# Shaping a Minibinder Against a Plasmid Stabilization System Protein

The starting design is a 73-residue minibinder that lays its second and third helices against its target, a plasmid stabilization system protein.

Target sequence: MVEIIWTELALSDLNDIAEYIALENVVAAKQLVQTVFTKVERLADFPESGRVPPELEHLNYREVVVSPCRVFYKYDDAKVRILFVMRAERDLRRLMLTKQ

Starting binder sequence: RIEEEMEEVEEESEELIEAYSELGVPAPGTSLMDVLIDMFRNRLPDPKHLLKLGKSIFRFQRKQLKKVKKAQQ

In silico complex, binder last:
Amino acid sequence: MVEIIWTELALSDLNDIAEYIALENVVAAKQLVQTVFTKVERLADFPESGRVPPELEHLNYREVVVSPCRVFYKYDDAKVRILFVMRAERDLRRLMLTKQ
Amino acid sequence: RIEEEMEEVEEESEELIEAYSELGVPAPGTSLMDVLIDMFRNRLPDPKHLLKLGKSIFRFQRKQLKKVKKAQQ
Repeated sequence: MVEIIWTELALSDLNDIAEYIALENVVAAKQLVQTVFTKVERLADFPESGRVPPELEHLNYREVVVSPCRVFYKYDDAKVRILFVMRAERDLRRLMLTKQ
Repeated sequence: RIEEEMEEVEEESEELIEAYSELGVPAPGTSLMDVLIDMFRNRLPDPKHLLKLGKSIFRFQRKQLKKVKKAQQ
């Protein structure tokens, strides 16, 4: 069974999205969080089940999509690291450039 | 005992939430922790993974508290 590690950045990203949704619908925000946690936990059994985002081809990233979230992770050394979370409409390429 | 460790995480998070309240700021990550605790109580999925996630959410809350305290000084 593969270890699942959430980074602080990924938790902060998810929290920000959940708080934004909760301004109008707390139940929907909590449902989203529950779905994200549930789908990420499946990676312990199926760590390579996530998609390869086409804009990050060759960078060894994978993603799990829980609308409106894209949850990005890497799998290596028997660990899945949840690296960051984006809303699907954001420009991932620009975000990656600013992190460099 | 995993259950005892999870109760400790919940208690420590509640103490942090009180510290946020004393500063007049809502605690971040409350929805994350609430969902995590509900999943743990329903035994879904692996309890060891949920405990580890709970500890990570607590550390996120604690680090944010340090930032809030610095910003208010």

On binder helix 2, Leu32, Val35 and Met39 gather around the target's Phe37. Helix 3 approaches the same ring with Leu53 and Ile57, sets Phe60 against target Leu11, and pairs Lys52 and Lys63 with target Glu3 and Glu8. Between the helices, a loop passes target Glu41.

All structures here are computed, and every verdict on binding comes from prediction rather than measurement. Each round makes one substitution in the template, the best binder so far.

## The loop and helix 3

Round 1 puts glycine in place of Pro45, for a large predicted gain. Proline rests against target Glu41, whereas glycine hardly reaches it, and binder Leu32 now also meets target Leu11. Glycine allows backbone angles that proline forbids, so a freer loop may let the helices settle better. This variant becomes the template.

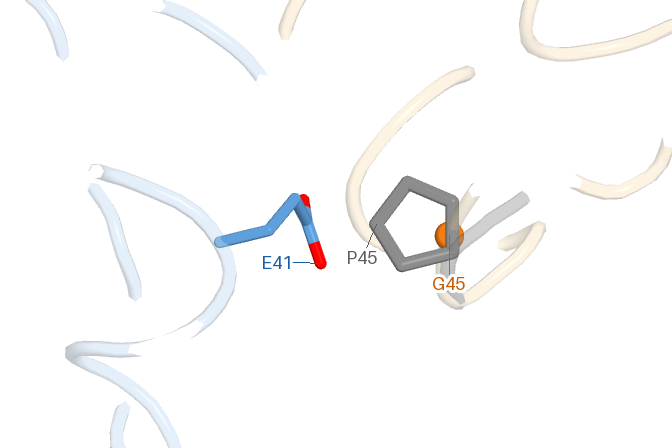
Glycine in place of Pro45 near target Glu41, with the old side chain gray, the new one orange and target residues blue. Only one of the repeated predictions is pictured each time, with dashes for its possible hydrogen bonds; some don't hold up in repeat predictions, and the text doesn't count them.

With lysine in place of Ile57, round 2 is far less likely to bind, by the model. Isoleucine sits against target Leu11 and Phe37, while the lysine variant cannot be placed reliably. Burying a charge on this nonpolar patch is probably costly, and Ile57 stays.

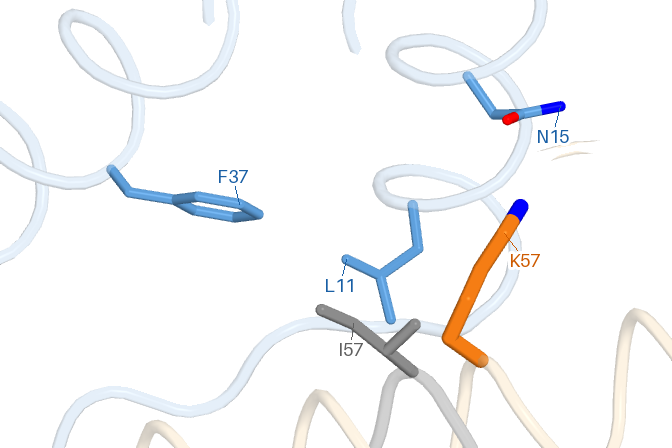
Lysine in place of Ile57, with target Leu11, Asn15 and Phe37.

Round 3 tries glutamate in place of His49, and the prediction hardly moves. Histidine lies against target Glu41 and hydrogen-bonds to it; glutamate only grazes target Ile4 and Glu41, and binder Ser31 leaves target Lys30. The hydrogen bond therefore seems to contribute little. The template is unchanged.

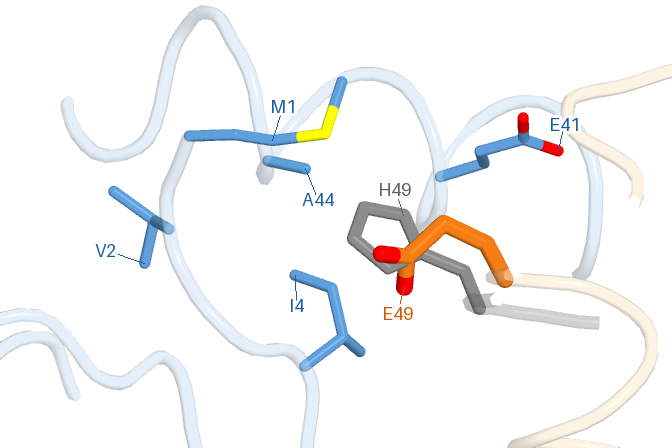
Glutamate in place of His49, with target Ile4, Glu41 and Ala44.

Serine in place of Arg59, in round 4, brings neither a predicted gain nor a loss. Arginine merely brushes target Glu8, and serine finds no lasting partner, as befits a peripheral position. Binder Leu32 also loses its contact with target Leu11. The template keeps arginine.

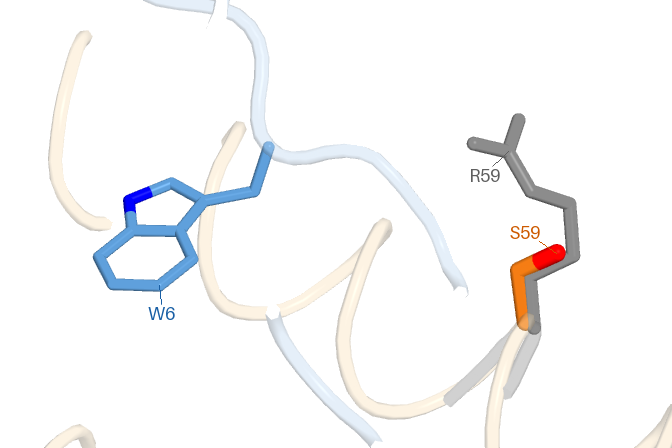
Serine in place of Arg59, with target Trp6.

In round 5, with asparagine in place of Phe60, the modelled interface deteriorates sharply. The ring covers target Leu11, Ser12 and Asn15, but asparagine just skims target Glu8. Binder Ser31 and Asp34 release target Lys30, Leu36 takes over from Ile57 against target Phe37, and binder Asp46 nears the like charge of target Glu41. Such scattered changes suggest that Phe60, which is retained, helps seat the whole binder.

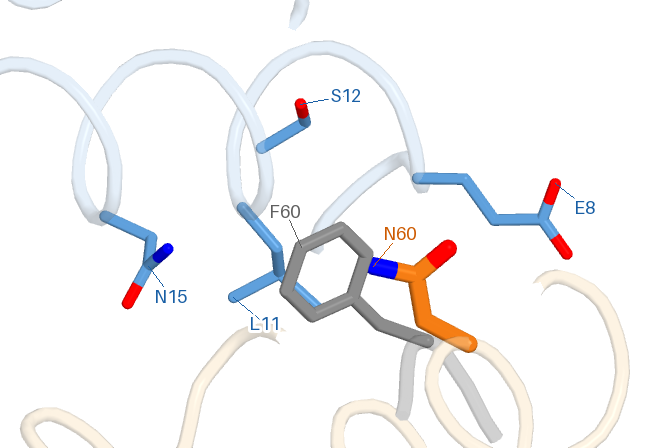
Asparagine in place of Phe60, with target Glu8, Leu11, Ser12 and Asn15.

## Along the target's first helix and strand

Round 6 places threonine in place of Pro28 and comes out level in the model. Proline lies loosely by target Asn15 and Glu19, while threonine hydrogen-bonds to that asparagine. A surface hydrogen bond competes with water, which may explain the lack of benefit. Proline remains.

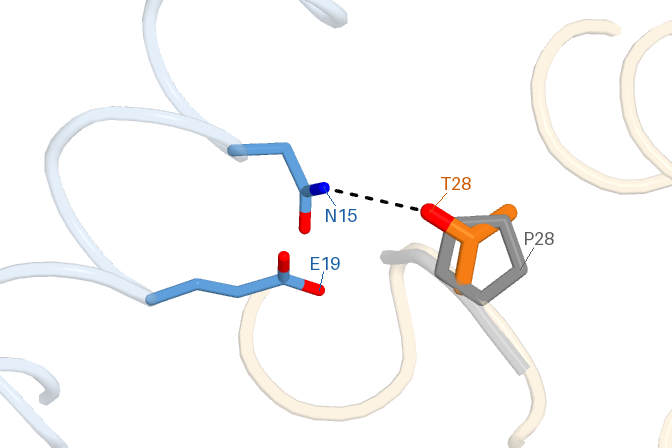
Threonine in place of Pro28, with target Asn15 and Glu19.

Arginine in place of Lys63 leaves predicted binding much the same in round 7. Both side chains lie along target Glu8 and form a salt bridge with it, so either positive group appears to serve. Binder Leu32 slips off target Leu14, and the substitution is not kept.

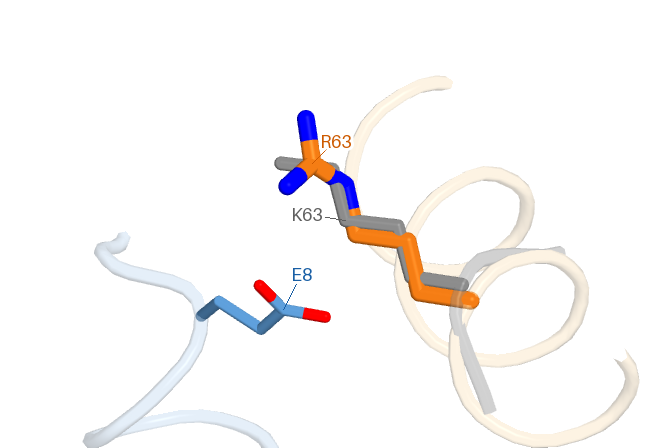
Arginine in place of Lys63, with target Glu8.

Round 8, tryptophan in place of Leu53, makes no appreciable difference to the prediction. Leucine touches target Trp6 and Phe37; tryptophan extends that footprint to Ile4, Val40 and Glu41 and hydrogen-bonds to the Ile4 backbone. However, binder Leu32 and Ile57 lose target Phe37 as binder Leu36 gains it, and Ser31 parts from target Lys30. The larger ring seems to trade old contacts for new, and the template keeps leucine.

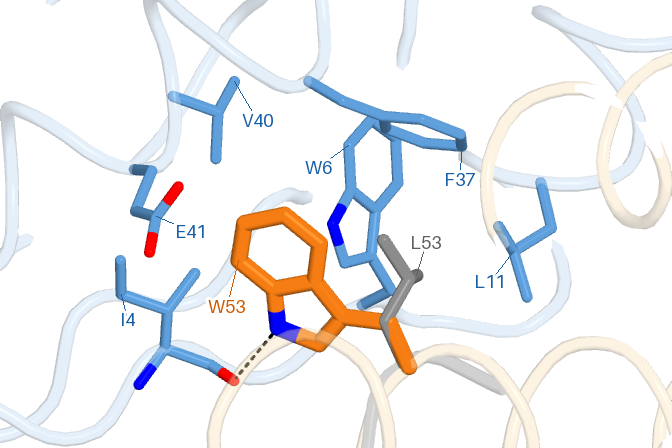
Tryptophan in place of Leu53, with target Ile4, Trp6, Phe37, Val40 and Glu41.

## Around target Phe37 and the neighbouring strand

Round 9 introduces aspartate in place of Leu36, at a large predicted loss. Leucine makes only glancing contact with target Phe37, yet the aspartate variant has no dependable bound arrangement. Lost contact can hardly explain this; a charge beside the nonpolar core is the likelier cause. Leu36 stays.

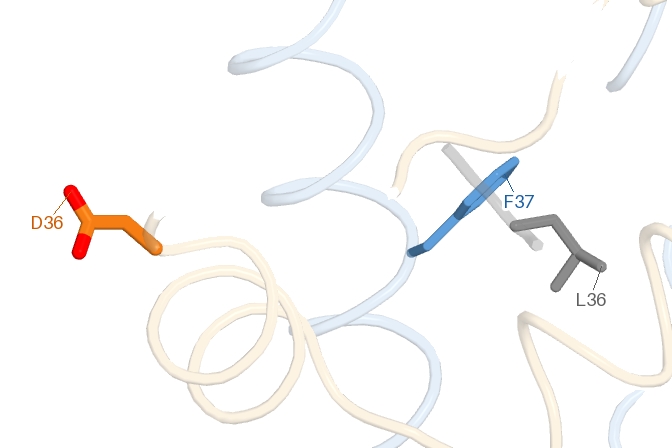
Aspartate in place of Leu36, laid onto the template's pose, with target Phe37.

With arginine in place of Lys52, the modelled interface holds steady in round 10. The salt bridge to target Glu3 survives, although the close packing that lysine makes there does not. Charge may matter more than shape at this site. Lysine is retained.

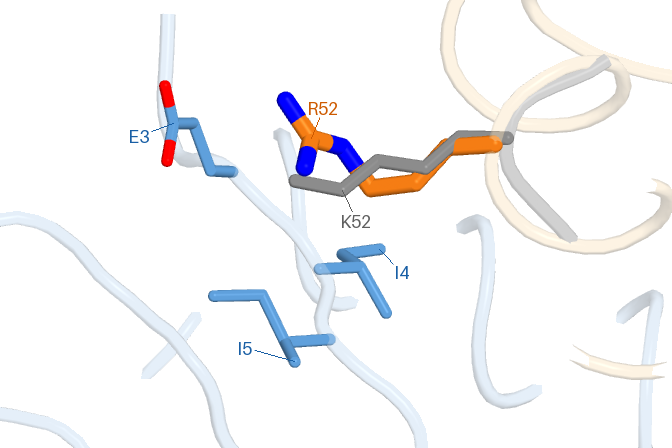
Arginine in place of Lys52, with target Glu3, Ile4 and Ile5.

Round 11 sets isoleucine in place of His49, and the modelled interface improves. Isoleucine still leans on target Glu41 but gives up the hydrogen bond, while binder Ser31 loosens from target Lys30. The contacts alone do not explain the gain, though a nonpolar side chain may fit better along the glutamate's carbon stem. Ile49 joins the template.

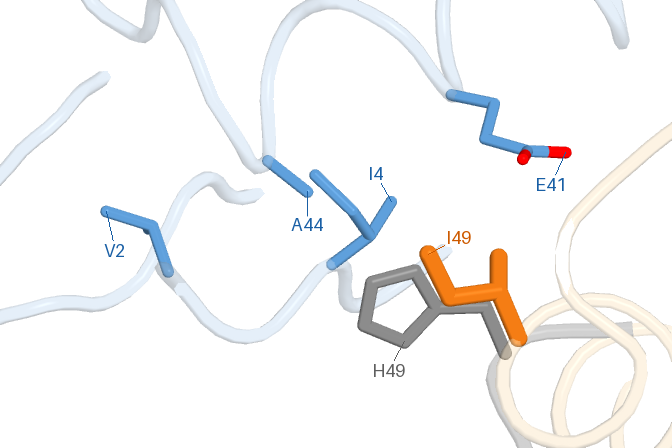
Isoleucine in place of His49, with target Val2, Ile4, Glu41 and Ala44.

Tyrosine in place of Ile57 produces a large predicted loss in round 12. Where isoleucine nestles against target Leu11 and Phe37, tyrosine scarcely reaches that leucine, and binder Phe60 loses it too. Taken with the lysine result, this suggests a site suited to a compact, nonpolar side chain. The template stands.

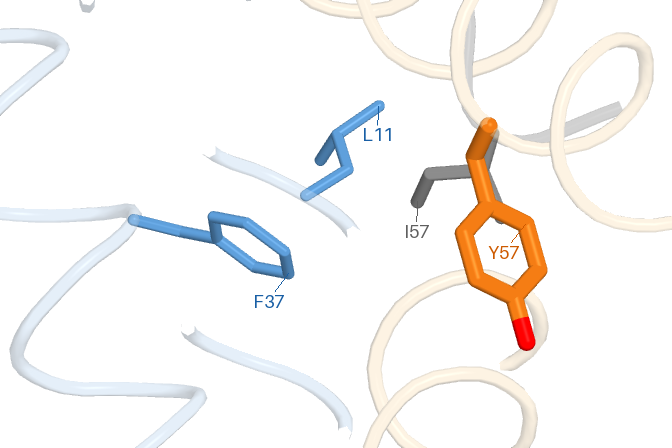
Tyrosine in place of Ile57, with target Leu11 and Phe37.

## Helix 2 and the strand edge

In round 13, isoleucine in place of Ser31 makes the design more likely to bind, by the model. Serine has only a faint contact with target Lys30, whereas isoleucine settles against target Ala18 and Glu19. The added hydrocarbon probably extends the buried surface beside binder Leu32. Ile31 is carried forward.

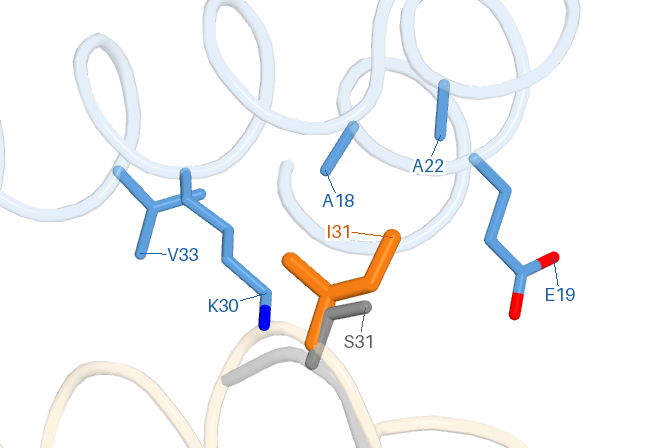
Isoleucine in place of Ser31, with target Ala18, Glu19, Ala22 and Lys30.

Round 14 repeats arginine in place of Lys52 on the current template, with no real predicted change. Both residues press against target Glu3 and pair with its charge. Lysine here also hydrogen-bonds to the backbone of target Ile4, a bond arginine lacks at no evident cost. Lys52 remains.

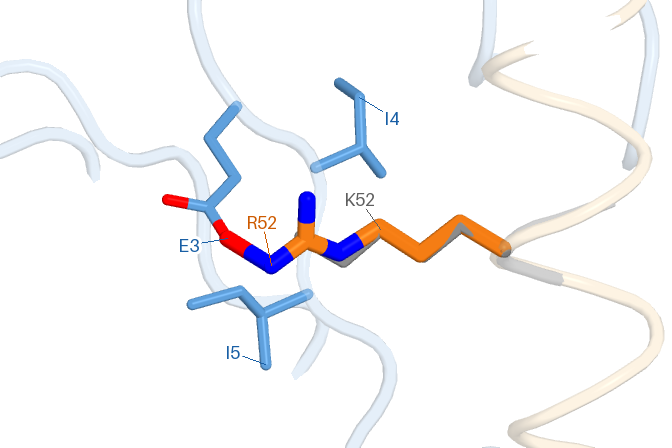
Arginine in place of Lys52, beside target Glu3, Ile4 and Ile5.

Alanine in place of Val35, in round 15, is about as likely to bind as the template, by the model. Valine spans target Lys30, Val33, Gln34 and Phe37; alanine keeps Val33 and Gln34 and adds a backbone hydrogen bond to the latter. Binder Leu32, Leu36 and Asp38 pick up target Leu11, Phe37 and Lys30 respectively, perhaps compensating for the smaller side chain. Valine stays.

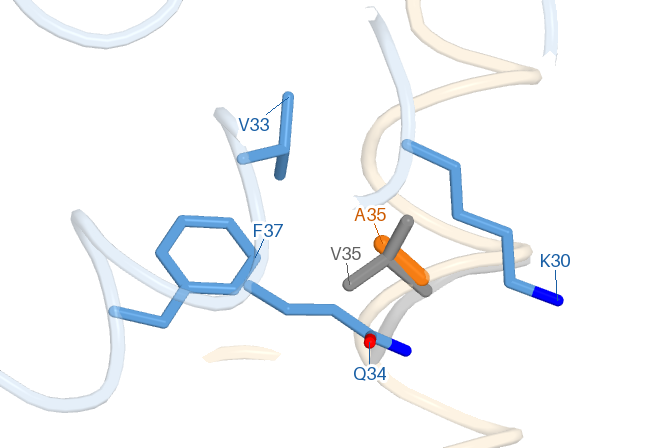
Alanine in place of Val35, with target Lys30, Val33, Gln34 and Phe37.

Round 16 puts arginine in place of Leu36, and the modelled interface deteriorates severely. Neither residue does more than graze target Phe37, but with arginine present, binder Ile57 loses that ring. Both signs of charge now fare badly here, which points to nonpolar surroundings. The substitution is dropped.

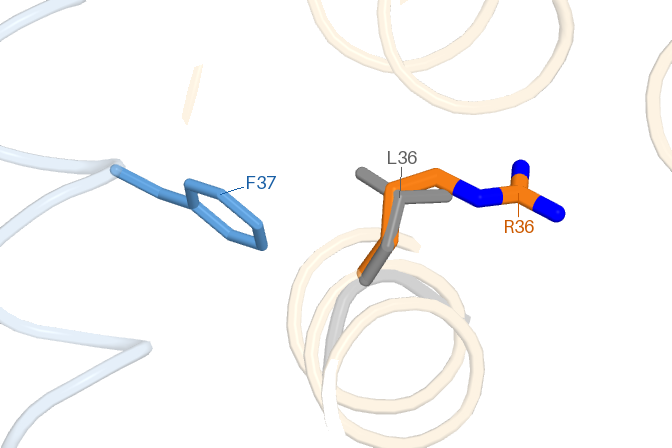
Arginine in place of Leu36, with target Phe37.

For alanine in place of Leu36, round 17 predicts essentially no change. Alanine is likewise at the fringe of target Phe37, and binder Leu32 gains target Leu11. Leucine's bulk thus looks dispensable, supporting charge as the trouble with aspartate and arginine. The template keeps leucine.

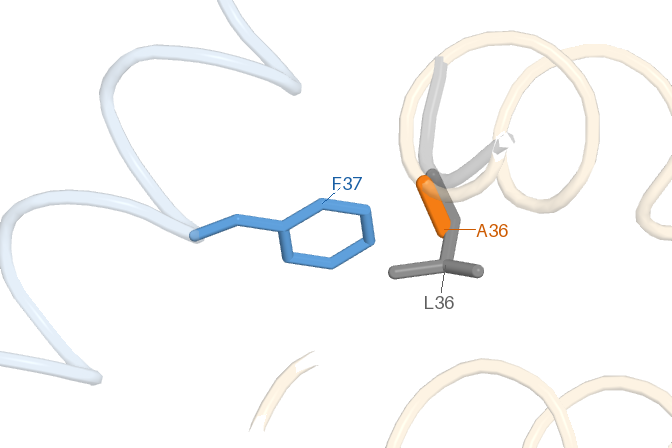
Alanine in place of Leu36, with target Phe37.

## The polar rim

Round 18 tests arginine in place of Gln64, and the modelled interface is neither better nor worse. Glutamine brushes target Glu8, while arginine hydrogen-bonds to target Ser12. Ordering a long, flexible side chain may cost about what the bond returns. Gln64 is retained.

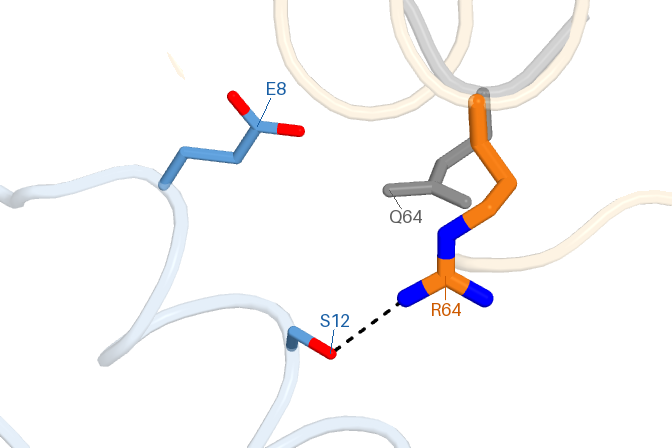
Arginine in place of Gln64, with target Glu8 and Ser12.

Histidine in place of Gly45 gives a predicted loss in round 19. Glycine hardly meets target Glu41, whereas histidine lies against target Thr38 and Glu41 and hydrogen-bonds to both. Proline and histidine each touch more yet do worse than glycine, so small size or backbone freedom probably matters more here than contact. Gly45 stays.

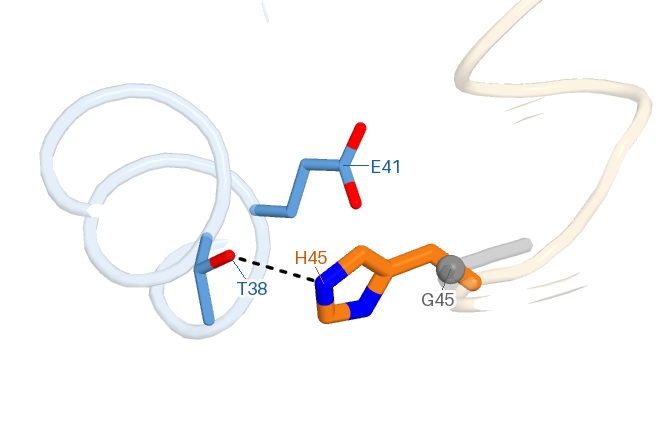
Histidine in place of Gly45, with target Thr38 and Glu41.

## The whole interface

The best design is the template from round 13, carrying Ile31, Gly45 and Ile49. Its modelled interface is confident and represents a large predicted gain over the start.

Final binder sequence: RIEEEMEEVEEESEELIEAYSELGVPAPGTILMDVLIDMFRNRLGDPKILLKLGKSIFRFQRKQLKKVKKAQQ

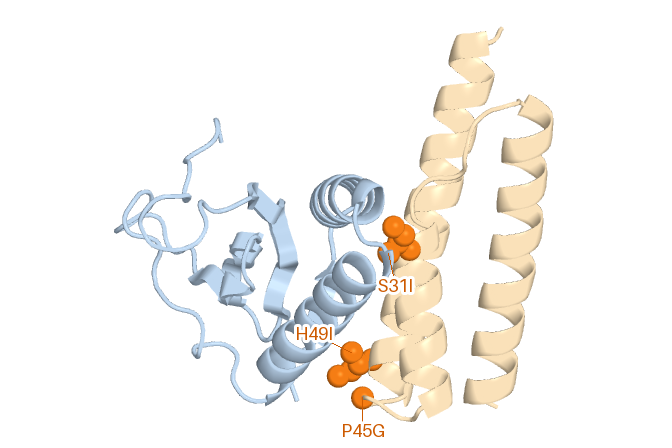
The final complex, with the target pale blue, the binder pale orange and the substitutions at binder positions 31, 45 and 49 as orange spheres.

The predictions favor a binder that covers target Leu11 and Phe37 with nonpolar side chains. Binder Leu32, Val35, Met39, Leu53, Ile57 and Phe60 form this core, although Leu32 and Met39 are never varied. Position 57 does best with a compact hydrophobic residue and position 60 with its aromatic ring, while 35 tolerates alanine and 53 tryptophan. At the edges, the model prefers isoleucine at binder position 31, against target Ala18 and Glu19, isoleucine at 49, against target Glu41, and glycine in the loop at 45. Lysine or arginine at 52 and 63 complements target Glu3 and Glu8.

The predictions argue against charge at binder position 36, a charged or bulky residue at 57, a small polar one at 60, and proline or histidine at 45. Added hydrogen bonds bring no predicted gain in these rounds; the model instead favors well-fitted nonpolar side chains and, it appears, an unhindered loop.